# Mutating a helical minibinder against an AbiEii/AbiGii toxin family protein

The starting design is a 65-residue minibinder that lays two helices against a Bacillota nucleotidyl transferase of the AbiEii/AbiGii toxin family. All structures and binding outcomes here are computational estimates, and none has been measured.

Target sequence: MESVLSEKLHTILVRAENNSRSKDYYDIYTILNKQLEKIDFEDLKVAVSLTFRYRQTVISKERAVEIINLIKLDEAIRDRWDRYQKKNPYAKGINFELVIETIYKLINEVM

Starting design: QNKNKSKKQLIKEKAFELHIAVIRTYYQLVKNPGLSDSEKDALDDFANNFESAYDRFMDKIYALQ

A model of the two together, with the target as the first chain:
Amino acid sequence: MESVLSEKLHTILVRAENNSRSKDYYDIYTILNKQLEKIDFEDLKVAVSLTFRYRQTVISKERAVEIINLIKLDEAIRDRWDRYQKKNPYAKGINFELVIETIYKLINEVM
Amino acid sequence: QNKNKSKKQLIKEKAFELHIAVIRTYYQLVKNPGLSDSEKDALDDFANNFESAYDRFMDKIYALQ
């Protein structure tokens, strides 16, 4: 679970506005909000560090927040999320602002 | 670093550049107000499949140590 979250966070931060998979945003939101009690945040910090090292990625916390700020304002990603929700009713109650809030919290906890 | 590391790094860099180019083009296409819902759906499916193939490719490259 922690390794799945760490790979999703890595993907979101590295691809930034060039990620077309709304499912990546859905998965990170649902794991953190519907399975929170199953997450060991000390293990998650370690998993994030190992993922970024394995993928040879250097992104500061400040840069990560800037990337999420850009994603938050990206109309194309927002429009893609809306189409994802229309096709996938299980995602219907999750507006994109909630996903963004979840990602900010994750960054603050593990970076 | 040896030549093999440089070649793997070049492959990673070029694959990442290709990924950016494909997804940027996809977003430019889906912005077209003349597209039907079916056309947008086909483009969304293409982009999803491309991203999955890109993930599988990159996973294989990182596993070749």
């Amino acid at each position: 679970m922690e390794s799945v979250l760490s790979e999703k966070l890595h993907t979101i931060l590295v691809r930034a506005e060039n990620n077309s998979r709304s499912k990546d945003y859905y998965d990170i939101y649902t794991i953190l909000n519907k399975q929170l009690e199953k997450i060991d945040f000390e293990d998650l910090k370690v998993a994030v560090s190992l993922t970024f090292r394995y993928r040879q990625t250097v992104i500061s916390k400040e840069r990560a927040v800037e990337i999420i700020n850009l994603i938050k304002l990206d109309e194309a990603i927002r429009d893609r999320w809306d189409r994802y929700q229309k096709k996938n009713p299980y995602a219907k109650g999750i507006n994109f602002e909630l996903v963004i809030e979840t990602i900010y919290k994750l960054i603050n906890e593990v970076m | 670093q040896n030549k093999n590391k440089s070649k793997k790094q070049l492959i990673k860099e070029k694959a990442f550049e290709l990924h950016i180019a494909v997804i940027r083009t996809y977003y430019q296409l889906v912005k077209n107000p003349g597209l039907s819902d079916s056309e947008k759906d086909a483009l969304d499916d293409f982009a999803n499949n491309f991203e999955s193939a890109y993930d599988r490719f990159m996973d294989k490259i990182y596993a070749l140590q």

The binder's first helix runs past target V14 and R15 and along the loop containing N18, N19 and S20. Its second helix presents acidic side chains to target R15, R21, R55, R80, R83 and K87. Every mutation is made in the binder, and each design is compared with its parent, the best sequence up to that point.

## 1. K12E/F16W

K12E/F16W underperforms the starting design in silico. Glutamate loses the lysine's hydrogen bond to target Q56, while tryptophan keeps the contact with target V14 and extends to R15. The lost bond or the larger ring could be responsible, and neither mutation is kept.

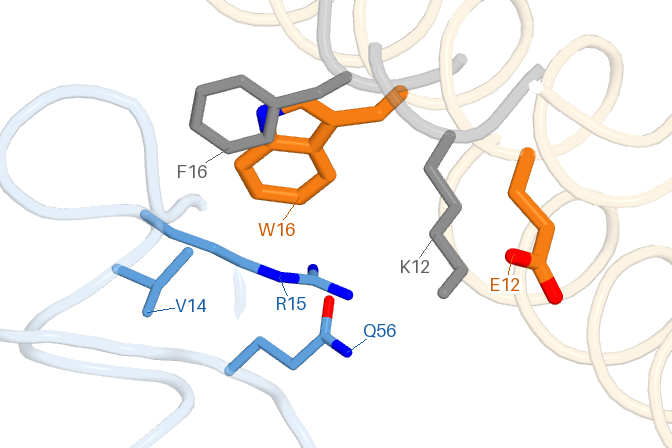
F16W and K12E near target V14, R15 and Q56, with old side chains in gray, new ones in orange and target residues in blue. Only one of the repeated predictions is pictured each time, with dashes for its possible hydrogen bonds; only those that persist from model to model count as bonds in the text.

## 2. Y27K

Y27K leaves predicted affinity about the same. The tyrosine lies against target N19, S20 and A76 and hydrogen-bonds to the N19 backbone. Lysine retains A76 but bonds to the target's E17 backbone and forms a salt bridge with D74. The exchange appears even, and the parent stands.

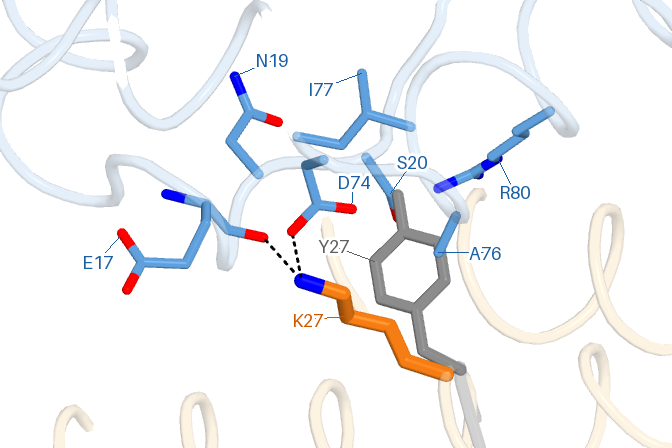
Y27K with target E17, N19, S20, D74 and A76.

## 3. Y27H/N48D

With Y27H/N48D, the modelled interface improves. Histidine retains only the contact with target A76, whereas aspartate turns a marginal position into a salt bridge with target R80. That charge pair is a plausible source of the gain, though it is not tested alone. This design becomes the parent.

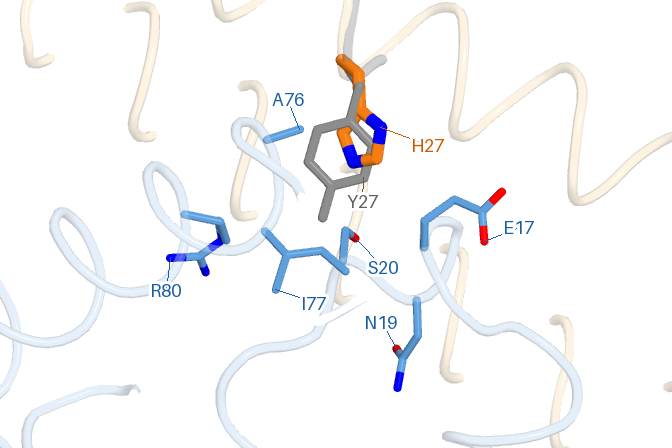
Y27H with target N19, S20 and A76.

## 4. F16M/S52P/Y54D

F16M/S52P/Y54D underperforms by a wide margin in silico. In the parent, F16 rests on target V14, S52 hydrogen-bonds to target R21, and binder Y54 lies against target R15. The mutant cannot be placed reliably, so its contacts are unknown. Proline may disrupt the second helix, and two aromatic rings are also lost. The parent is retained.

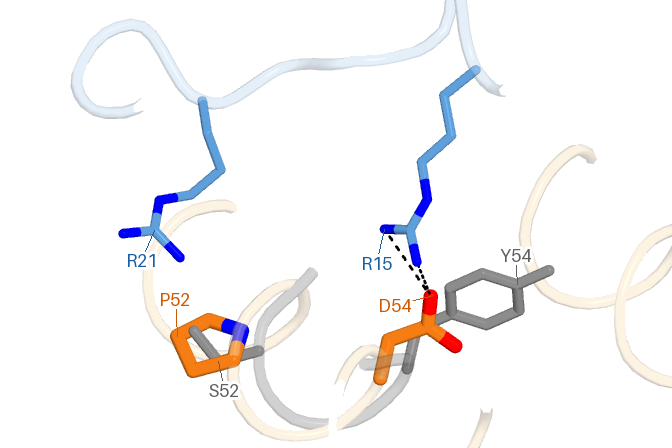
Y54D and S52P near target R15 and R21.

## 5. E51L

Predicted affinity increases with E51L. Glutamate forms a salt bridge with target R15 and a hydrogen bond to the S20 backbone; leucine gives these up and nestles against R15 and R21. Arginine has a hydrocarbon stretch beneath its charged tip, and covering it may be worth more than burying a carboxylate, especially as binder D55 already pairs with both arginines. E51L is carried forward.

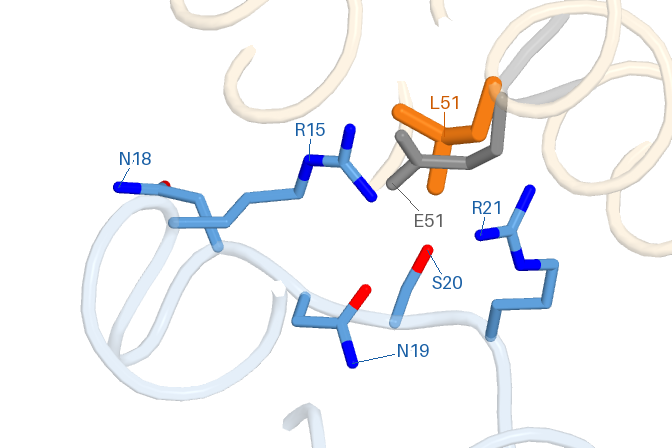
E51L with target R15, S20 and R21.

## 6. D44M/A47Q/D55E

The modelled interface deteriorates sharply with D44M/A47Q/D55E, which is discarded. In the parent, D44 pairs with target R80 and R83, D55 pairs with R15 and R21, and A47 only grazes target S20. No trustworthy binding arrangement emerges for the mutant. Removing one central charge while lengthening another side chain may be too disruptive, as may the added bulk at 47.

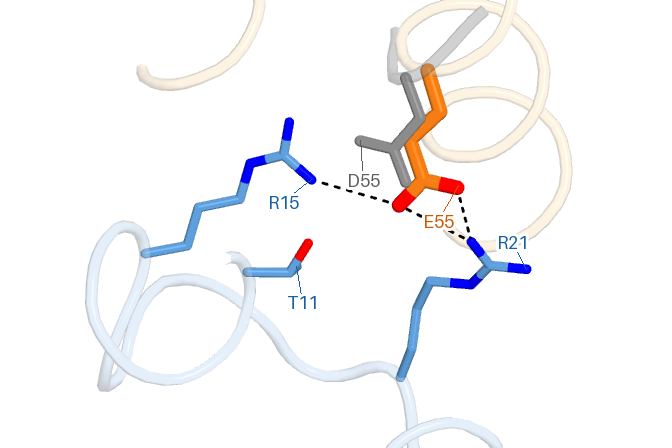
D55E with target T11, R15 and R21.

## 7. Q9V/Y26W/D45H

Q9V/Y26W/D45H causes a large decrease in predicted affinity. Q9 is peripheral, near target Q56, but Y26 sits against target S20 and D45 forms a salt bridge with target K87. The mutant's position is too uncertain to interpret, leaving both the bulkier ring and the lost charge as possible causes. The parent remains.

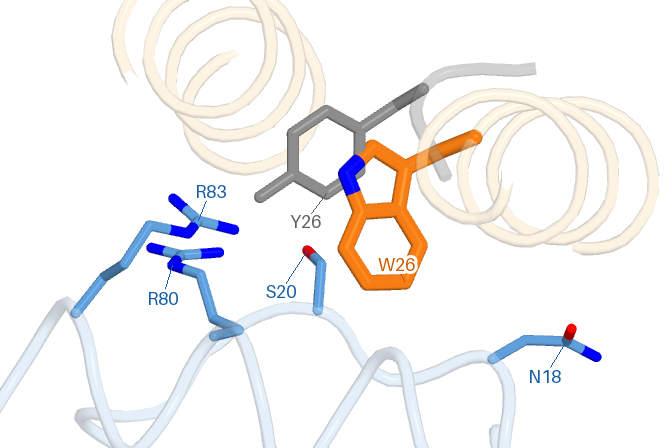
Y26W with target N18, S20, R80 and R83.

## 8. Q9H

Q9H performs much like its parent in silico and is not adopted. Glutamine only brushes target Q56, and histidine makes no consistent contact, suggesting that this position contributes little.

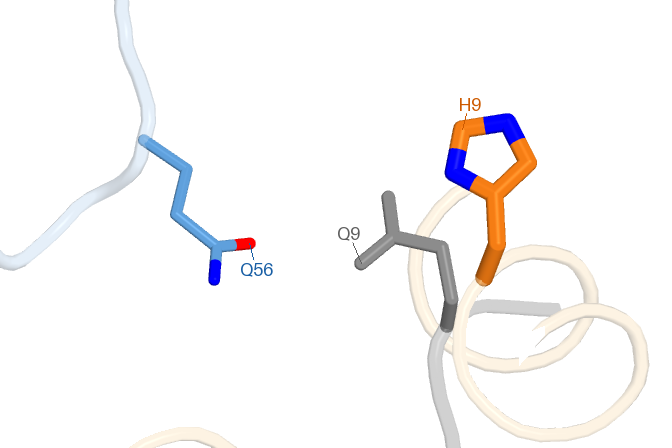
Q9H near target Q56.

## 9. Y26F

Predicted affinity decreases steeply with Y26F. Only a hydroxyl is removed, yet the ring loses its contact with target S20, and binder I20 loses target N18. In the starting design, Y26 hydrogen-bonds to target R80 and R83, so the hydroxyl may help seat the ring. Those bonds are not evident in the parent, however, and the contacts do not fully explain so large a loss. Tyrosine stays.

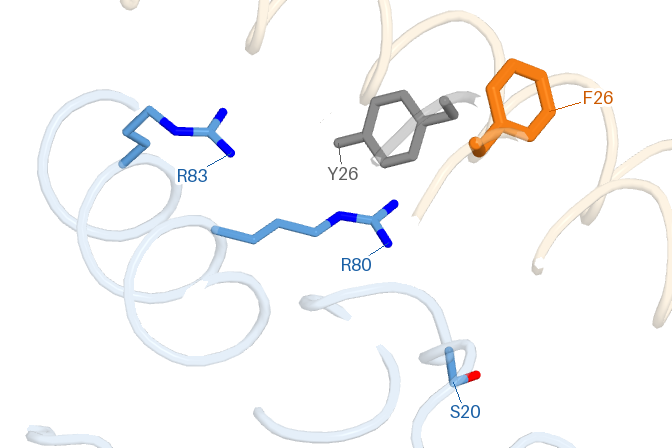
Y26F with target S20, R80 and R83.

## 10. R24Q/H27K/S52D

R24Q/H27K/S52D outperforms its parent in silico and replaces it. Glutamine hydrogen-bonds to target N18, which the arginine scarcely reaches. Lysine keeps histidine's contact with target A76, leaves S20, and engages D74 and the E17 backbone. Aspartate converts serine's hydrogen bond with target R21 into a salt bridge. Each is a chemically sensible match, but their contributions cannot be separated here.

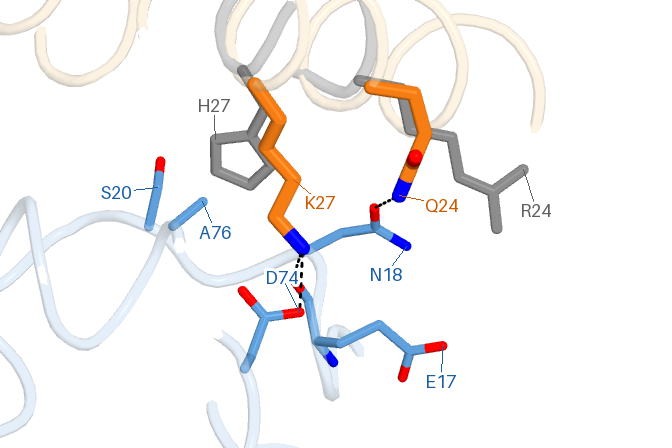
H27K and R24Q with target E17, N18, S20, D74 and A76.

## 11. D52N

The modelled interface holds steady under D52N. A hydrogen bond to target R21 replaces the salt bridge, so a neutral polar partner seems sufficient and the charge at 52 is unlikely to explain the preceding gain alone. The parent keeps D52.

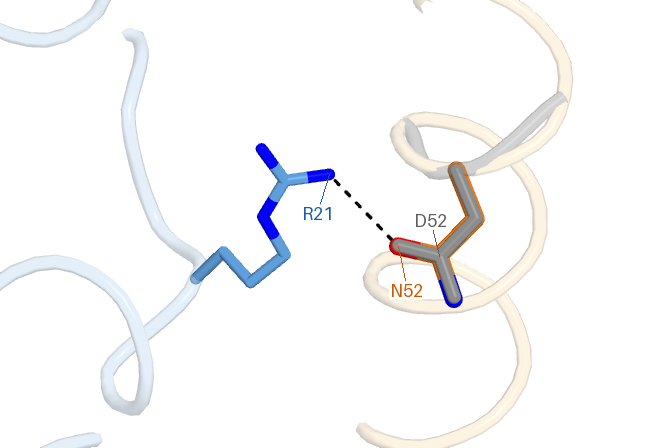
D52N with target R21.

## 12. I20V

I20V makes no appreciable difference to predicted affinity. Valine is one carbon smaller than isoleucine but still reaches target N18, apparently enough for this contact. The parent is unchanged.

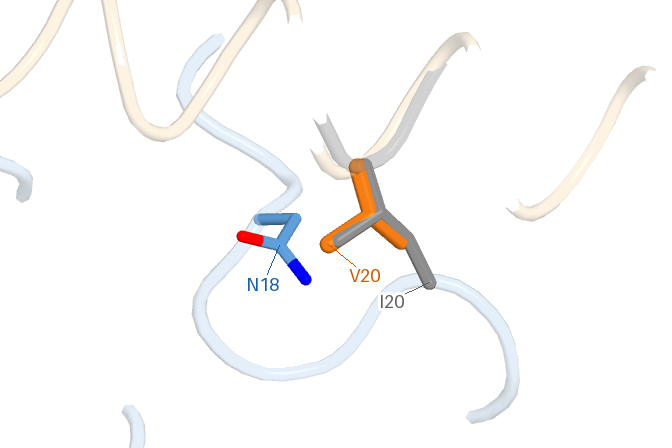
I20V with target N18.

## 13. D41Y/D48N/D55E

With D41Y/D48N/D55E, the modelled interface deteriorates greatly. Tyrosine keeps the contact with target K87 and adds R83, while glutamate preserves the salt bridges to target R15 and R21. Asparagine loses the bridge to target R80 and touches R21 instead. That loss fits the gain seen in design 3, although the new ring or longer acid could also be costly. None is kept.

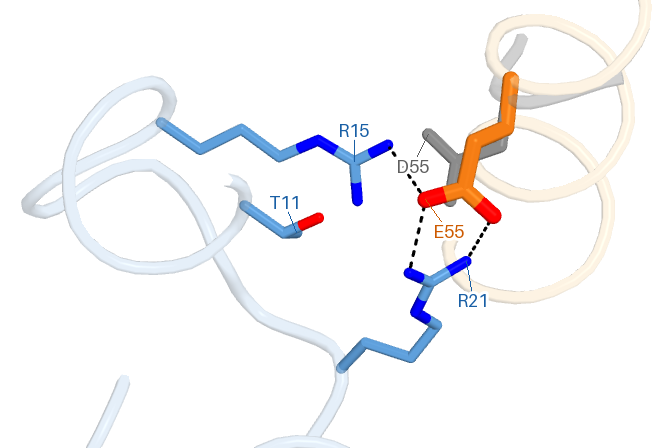
D55E with target T11, R15 and R21.

## 14. Q24Y/D48E/Y62E

Q24Y/D48E/Y62E strongly underperforms in silico and is set aside. Position 24 loses its hydrogen bond to target N18, while E48 still pairs with target R80. Binder Y62 covers target Y54 and R55 and hydrogen-bonds to both, but glutamate retains only a contact with Y54. The damage plausibly arises at 24, 62 or both, although an effect of the longer acid at 48 cannot be excluded.

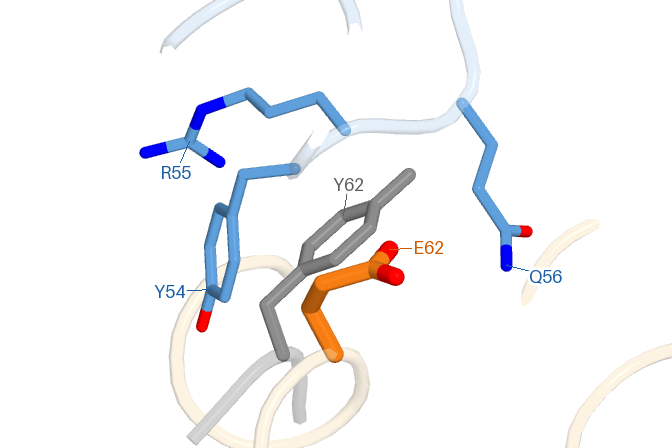
Y62E with target Y54, R55 and Q56.

## 15. L51F

L51F decreases predicted affinity. Phenylalanine still touches target R15 and R21 and adds S20, but the backbone hydrogen bond to R21 disappears and binder Y26 loses its own contact with S20. The site seems to favor a hydrophobic side chain of moderate size, with a rigid ring crowding it. Leucine is retained.

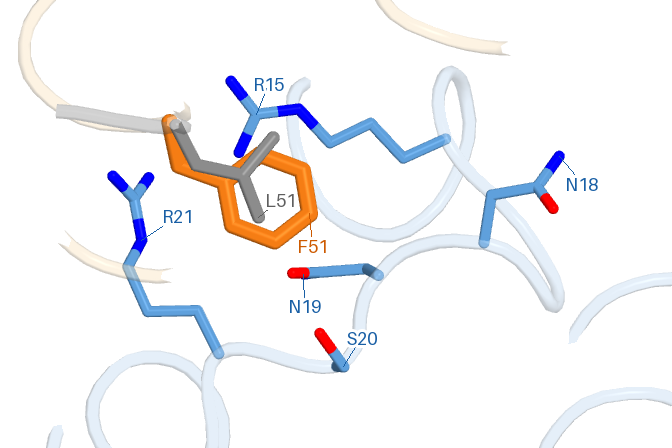
L51F with target R15, S20 and R21.

## 16. I61V

In silico, I61V is about level with the parent, which stays in place. Neither side chain consistently touches the target. Neighboring binder Y62 loses a backbone hydrogen bond to target Y54, at no evident cost.

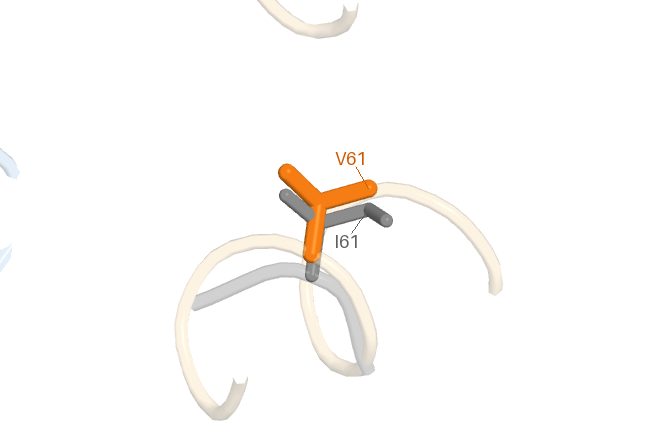
I61V, with no target residue close enough to be drawn.

## 17. I20V/L29M

Predicted affinity is essentially unchanged by I20V/L29M. Valine again preserves the contact with target N18, and position 29 makes no stable contact as leucine or methionine. Binder F16 slips off target V14 without a clear penalty. The mutations are not carried forward.

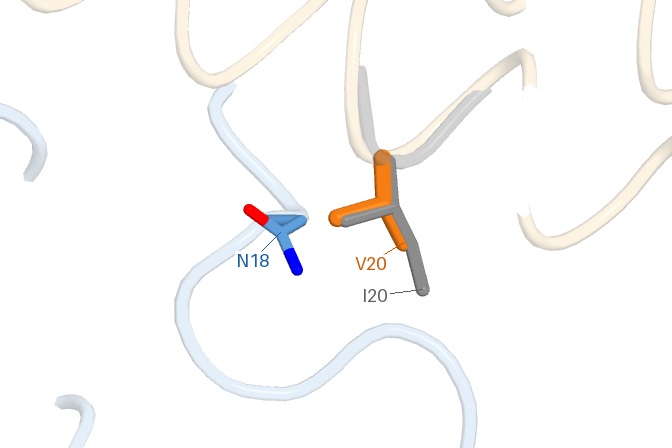
I20V with target N18.

## What the target favors

Design 10 is the best overall and far outperforms the starting design in silico. It carries R24Q/Y27K/N48D/E51L/S52D.

Final design: QNKNKSKKQLIKEKAFELHIAVIQTYKQLVKNPGLSDSEKDALDDFADNFLDAYDRFMDKIYALQ

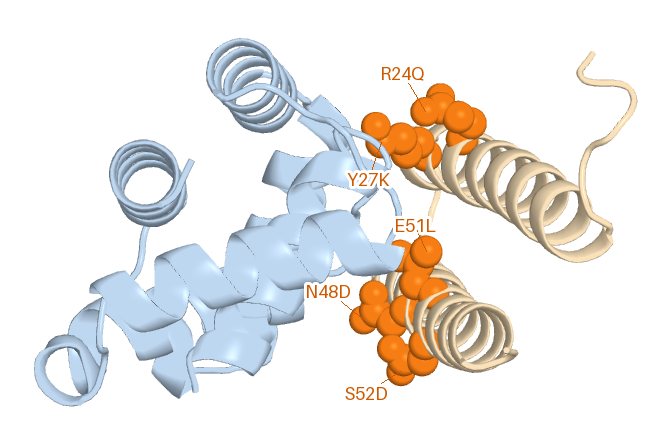
The final complex, with the target in pale blue, the binder in pale orange and side chains that differ from the start as orange spheres.

The predictions favor an acidic second helix against this arginine-rich surface. Binder D44 and D48 pair with target R80, D44 also with R83, D55 with R15 and R21, and D59 with R55. Position 52 accepts aspartate or asparagine. Amid these charges, position 51 prefers leucine to either glutamate or phenylalanine, probably because it fits against the stems of target R15 and R21.

On the first helix, the clearest preference is for tyrosine at 26, hydroxyl included, beside target S20. Position 20 accepts isoleucine or valine against target N18. The best model also has Q24 bonding to target N18, K27 pairing with target D74, and binder Y62 covering target Y54 and R55, though their individual value is less certain. Positions 9, 29 and 61 tolerate the conservative or peripheral changes made in designs 8, 16 and 17.

The predictions argue most directly against phenylalanine at 26 or 51. On the weaker evidence of combined mutations, they also discourage proline within the second helix, removing or lengthening the central aspartates, and giving up the contacts of binder K12 and Y62.